Client: Which surface of ferrous iron transport protein A, from Candidatus Cloacimonadota, does this minibinder cover?

Target: MHSNRNRNRNRSRRFGARLFFAPKPCPCEKGECVPLKDLQEDQSAVITRNGNLATLERGLNQGMKITMFRNETSEPNLIIAVGDARYVLDRRLAAVIMVRVL

Starting binder: SDPYEREVKRLVRRIMRLVMMLLEEDLSPDEEERIIAELRGYLRRLREALAKAKLIEERRDFVENLIAAVEDLIEQVKEDIAEDRRRQ

Co-folded model of the target and the binder:
């Protein structure tokens, strides 16, 4: 039997492309968004674009409200809150997750 | 809070769990068929809840895109299963 690794990679690529590149314009294309890494502590925002499937599974998807808990620019990680849950995120990942500040 | 919005959130999480199985695990065709059947059931319930939920535009857009993406994935997995059966 062939390895499922190539199938899984192809499935993941197509699923991500379909989910994140829908026909409607992303709010980020209107200049209304900033990278999550630039959200200041205690600011709340709505996620407008996130292509990372593992974080989507945990609830960090478009339309979810988040609050920045800790954002020290010298540190490799930051911490956000989504409801009662807290998430530690790599700053590089937070650079490509887009939000609209509330 | 809107109970239909809570139902949408719950269904999205369940759907994503099954999607991640199809994307990351080494499953048999029989297991994939069972997951597809379960996904179709959740999609039906998700459409019903979505029609009633009061969601901000970003959230509604995401859920609609998710439904389309999952439907495309189901068809791709069905094609992969059919290919496996031809190779036997």

Consultant: An arginine-rich helix bearing Phe15 and Leu19, and a neighbouring patch from Leu53 to Met64. The binder meets them mainly through its first and third helices. Every structure and outcome here is computed, not measured.

Client: With that as the working design, what does tyrosine in place of Glu58 do?

Consultant: It is predicted to be tolerated, without improvement, so the working design stands. This third-helix residue trades a salt bridge to target Arg100 and a backbone hydrogen bond to Gln62 for packing against Pro27 and Thr48, apparently an even exchange.

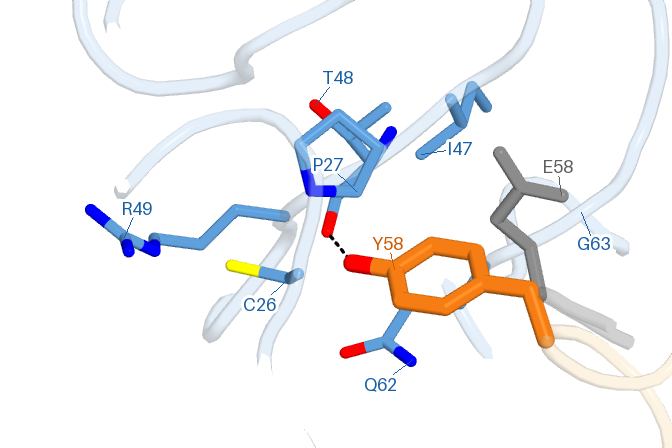
Tyrosine (orange) in place of Glu58 (gray), with target residues including Pro27, Thr48 and Gln62 in blue. In every panel, a dashed line is a polar contact in that particular model; the discussion ignores those that don't recur across predictions.

Client: And serine in place of Asp80?

Consultant: A predicted gain, and it is carried forward. The third helix's salt bridge to target Arg11 becomes a hydrogen bond. Target Arg7 leaves this position and pairs with binder Glu32, so the smaller, neutral residue may let the arginines settle better.

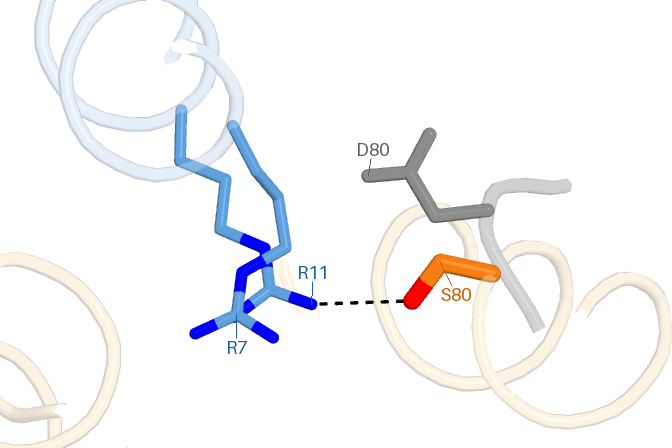
Serine in place of Asp80, with target Arg7 and Arg11.

Client: What about arginine in place of Lys9, with lysine in place of Glu57?

Consultant: The pair is expected to hurt and is dropped. Lys9 rests against target Met64, whereas arginine only grazes Arg58, Gly59 and Tyr87. Reversing the charge at binder position 57 removes a salt bridge to target Lys24. Either edit could be responsible.

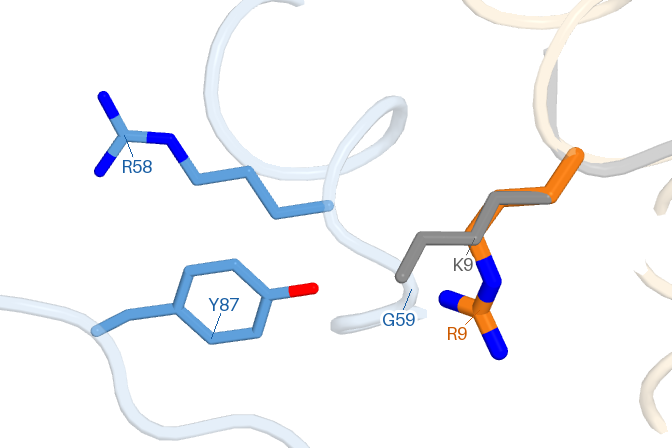
Arginine in place of Lys9, the old binder overlaid on the new pose, with target Arg58, Gly59 and Tyr87.

Client: Lysine in place of Leu27, plus methionine in place of Leu66?

Consultant: That is a poorer predicted binder, so neither stays. Methionine keeps leucine's contact with target Leu19. Target Arg7 loses its faint contact with binder loop position 27 and its salt bridge to Glu32. Charge repulsion is plausible, but this round cannot separate the edits.

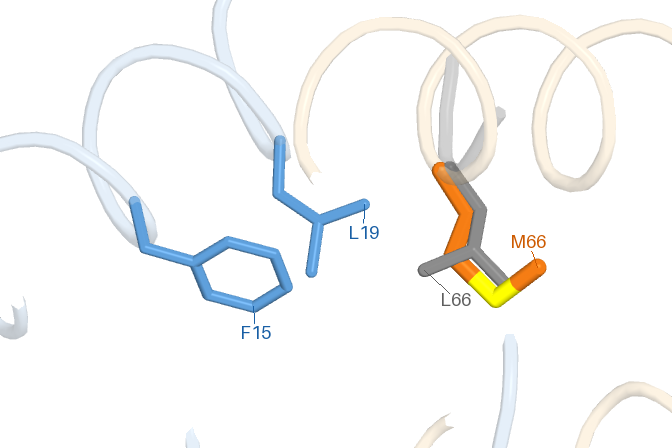
Methionine in place of Leu66, with target Phe15 and Leu19.

Client: How does glutamate in place of Gln76 fare?

Consultant: It brings a predicted loss, and glutamine remains. Both lie against target Arg11, and glutamate adds salt bridges to Arg14 and Arg18. However, binder Asp72 and Glu32 lose theirs to target Arg14 and Arg7, respectively. The extra acid may disrupt existing pairings.

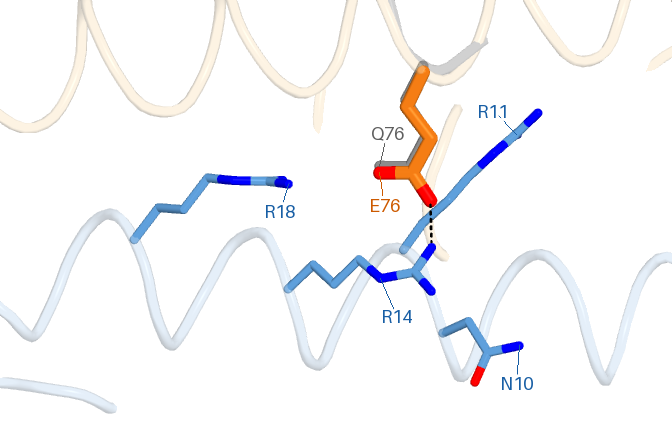
Glutamate in place of Gln76, with target Arg11, Arg14 and Arg18.

Client: Leucine in place of Glu32, together with alanine in place of Glu58?

Consultant: They are predicted to be severely damaging and are discarded. Leucine forfeits the second helix's salt bridges to target Arg7 and Arg11, while alanine touches target Gly63 but cannot pair with Arg100. Losing charge partners at both ends of the interface probably matters.

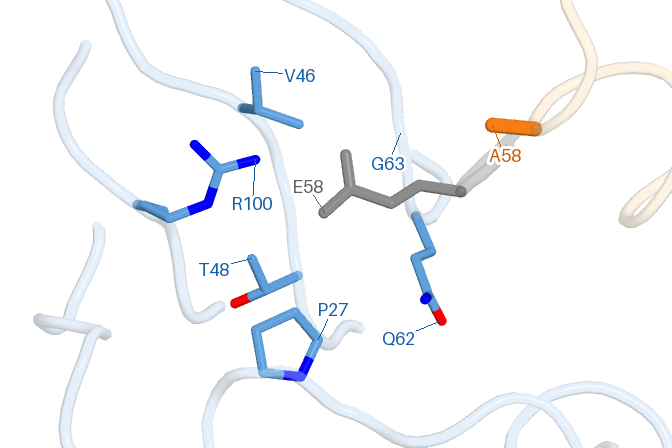
Alanine in place of Glu58, with target Gln62, Gly63 and Arg100.

Client: What of glutamine in place of Met16 and valine in place of Arg59?

Consultant: A large predicted loss, so both are set aside. Met16 normally nestles against target Phe15, Leu56 and Glu57, and binder Arg59 meets target Asn61, Gly63 and Met64. The variant cannot be placed reliably, leaving no new contacts to interpret.

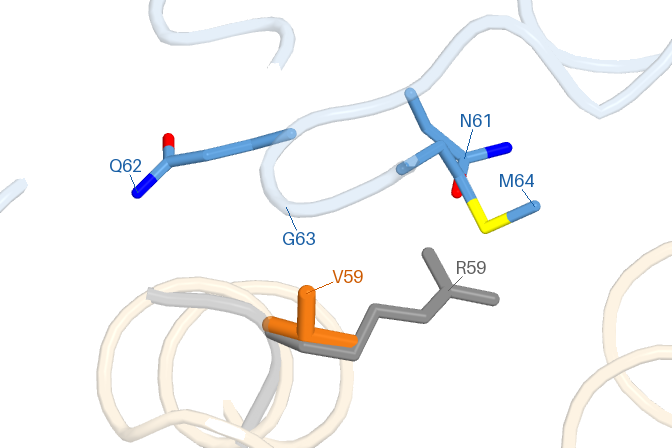
Valine in place of Arg59, overlaid on the earlier pose, with target Asn61 through Met64.

Client: And phenylalanine in place of Arg59?

Consultant: This is expected to help greatly, and it joins the working design. The hydrogen bond to target Asn61 goes, but the ring lies against Gly63, whose lack of a side chain may suit a flat partner. Binder Ile56 also gains packing with target Val46 and Gly63, as does binder Arg13 with target Gly59.

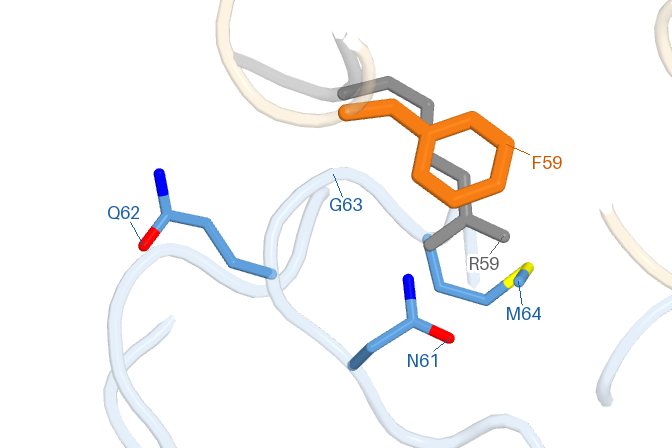
Phenylalanine in place of Arg59, with target Asn61 through Met64.

Client: Lysine in place of Met16, combined with tryptophan in place of Gln76?

Consultant: A far poorer predicted binder results, and it is not kept. No dependable complex emerges. Gln76 only skims target Arg11 and Arg14, while binder Met16 sits against target Phe15 and Leu56. Burying a charge there could be costly, though tryptophan's bulk may contribute.

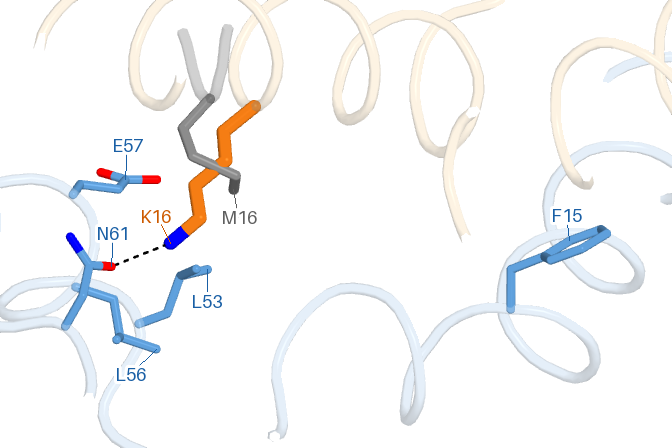
Lysine in place of Met16, with target Phe15, Leu56 and Glu57.

Client: Methionine in place of Arg13?

Consultant: The prediction is essentially unchanged, and arginine stays. Either first-helix side chain leans on target Arg58 and Gly59, suggesting that this contact needs no charge.

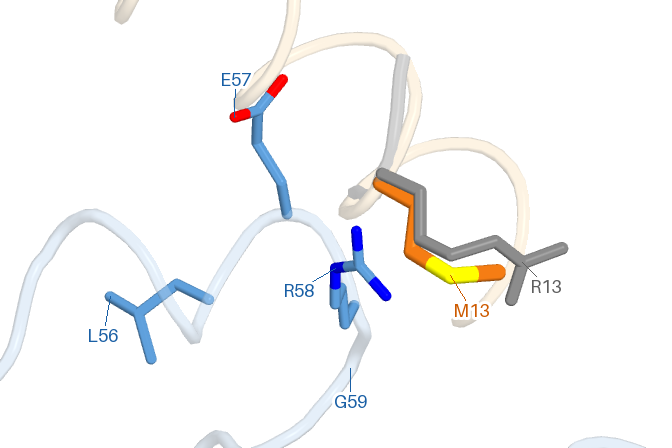
Methionine in place of Arg13, with target Leu56 through Gly59.

Client: What does aspartate in place of Glu24 do?

Consultant: It is predicted to be neutral and is not adopted. Both acids merely brush target Asn8, so shortening the side chain probably disturbs little.

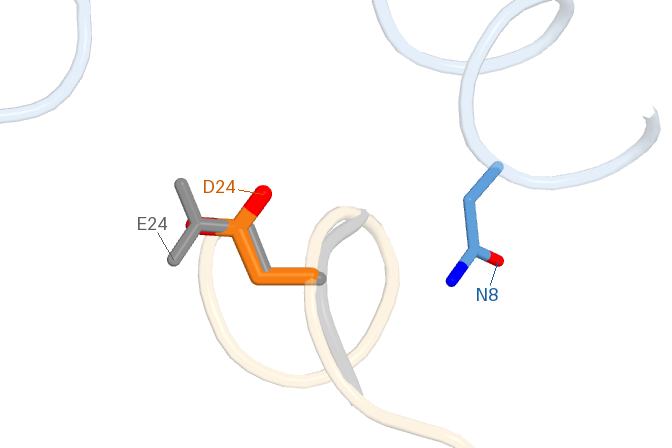
Aspartate in place of Glu24, with target Asn8.

Client: Tryptophan in place of Phe59?

Consultant: That is expected to hurt badly, so phenylalanine remains. Tryptophan keeps contact with target Gly63 and adds Met64, but binder Arg13, Met16 and Glu58 lose contacts with target Gly59, Leu56 and Gln62, respectively. The larger ring may wedge the surfaces apart.

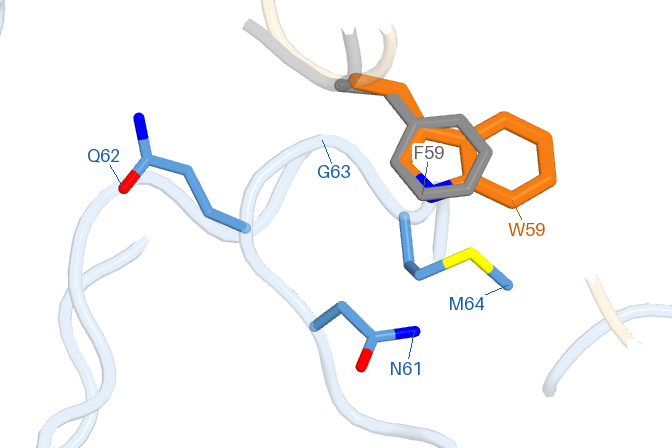
Tryptophan in place of Phe59, with target Asn61 through Met64.

Client: And tryptophan in place of Asp61?

Consultant: The predicted loss is large, and aspartate is retained. Tryptophan touches target Lys24 and Gln62 but cannot reproduce aspartate's salt bridge to that lysine. Binder Glu57 loses its bridge too, and Glu58 and Asn65 lose hydrogen bonds, suggesting that a polar network unravels.

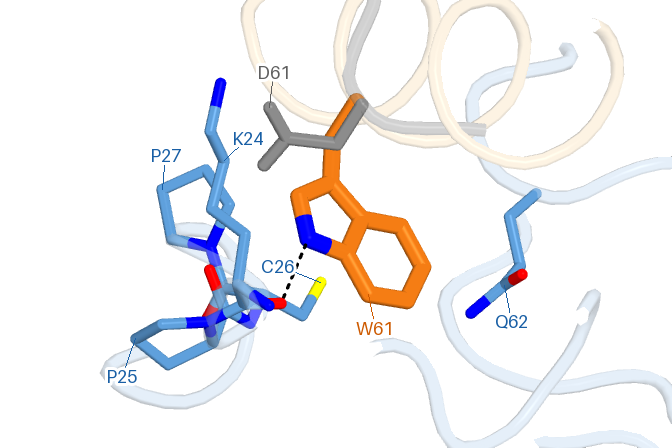
Tryptophan in place of Asp61, with target Lys24 and Gln62.

Client: Phenylalanine in place of Leu27, alongside tyrosine in place of Glu32?

Consultant: This round is predicted to be very damaging and leaves the working design alone. Leu27 scarcely reaches target Arg7, whereas binder Glu32 pairs with target Arg7 and Arg11. Losing the acid is a plausible cause, but the variant has no trustworthy placement and neither edit is isolated.

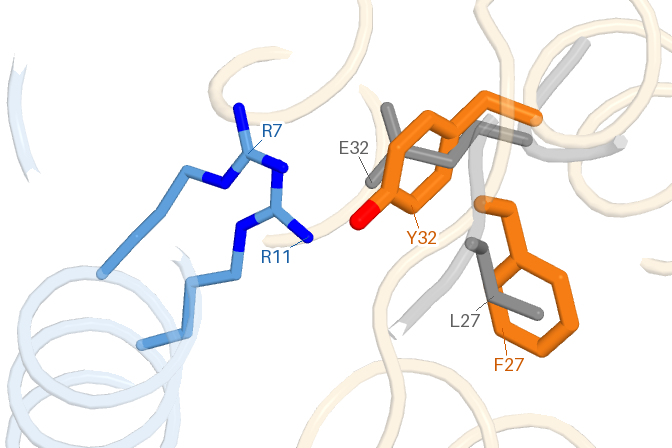
Phenylalanine in place of Leu27 and tyrosine in place of Glu32, overlaid on the earlier pose, with target Arg7 and Arg11.

Client: How about alanine in place of both Lys9 and Leu50?

Consultant: Together they are predicted to be advantageous, and both are carried forward. Ala9 preserves lysine's contact with target Met64, which binder Phe59 now reaches too, perhaps because there is more room. Second-helix position 50 has no consistent target contact before or after, but could act through the fold, so neither edit gets sole credit.

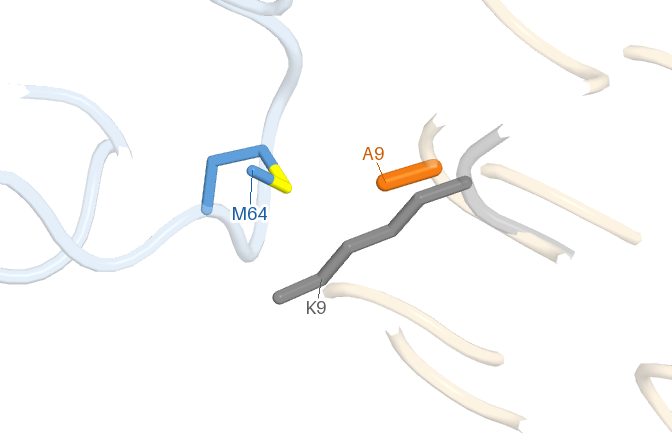
Alanine in place of Lys9, with target Met64.

Client: Tyrosine in place of Asp84?

Consultant: There is no real predicted gain or loss, so aspartate stays. Its salt bridge to target Arg7 disappears with nothing lasting to replace it, suggesting that this pairing is dispensable.

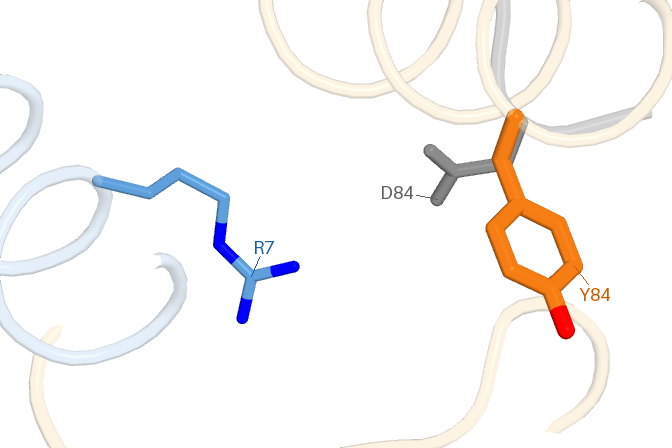
Tyrosine in place of Asp84, with target Arg7.

Client: Methionine in place of Leu22?

Consultant: The edit is predicted to be tolerated, with no advantage, and is left out. A backbone hydrogen bond to target Arg11 gives way to glancing contact with Asn8 and Arg11. The contacts do not explain why that costs so little.

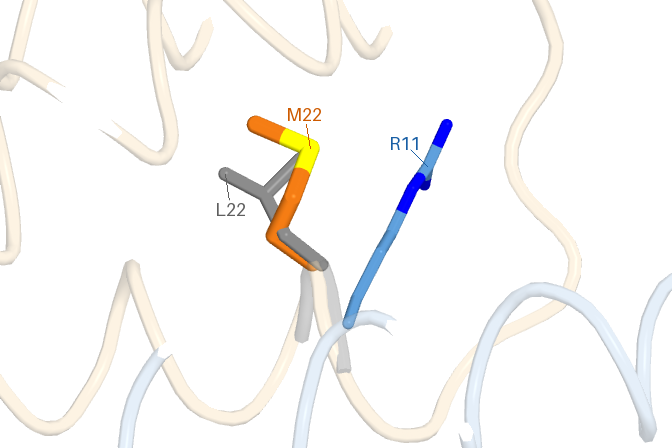
Methionine in place of Leu22, with target Arg11.

Client: Which design is best overall?

Consultant: The one carrying Ala9, Ala50, Phe59 and Ser80, a far better predicted binder than the start, with a confidently modelled interface.

Its sequence: SDPYEREVARLVRRIMRLVMMLLEEDLSPDEEERIIAELRGYLRRLREAAAKAKLIEEFRDFVENLIAAVEDLIEQVKESIAEDRRRQ

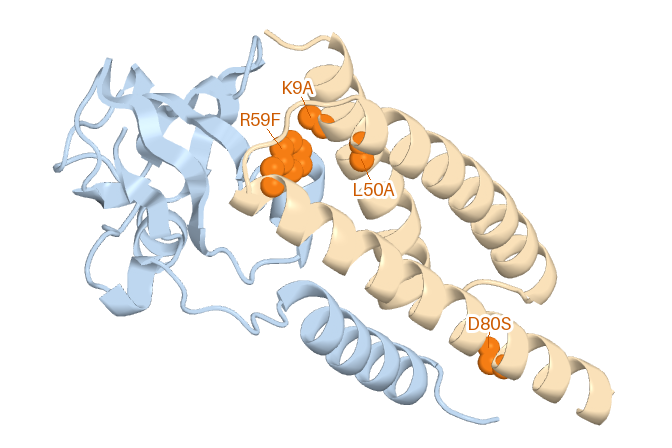
The whole final complex, target pale blue and binder pale orange, with side chains that differ from the start as orange spheres.

Client: So what does this target want from a binder?

Consultant: The predictions favor a hydrophobic centre flanked by well-placed acids. Binder Met16, Val19, Leu23, Phe62, Leu66, Ala69, Val70 and Leu73 cover target Phe15 and Leu19, though most are never varied. Against target Gly63, binder position 59 does best with phenylalanine, well ahead of arginine or tryptophan. Alanines at 9 and 50 are favored as a pair.

Around that centre, they favor Asp61 facing target Lys24 and a small, neutral serine at 80 facing target Arg11. Binder Glu32 and Met16 look worth preserving, although that evidence comes from paired edits. The predictions argue against tryptophan at 59 or 61 and glutamate at 76: even on an arginine-rich target, a new salt bridge may come at the expense of existing ones.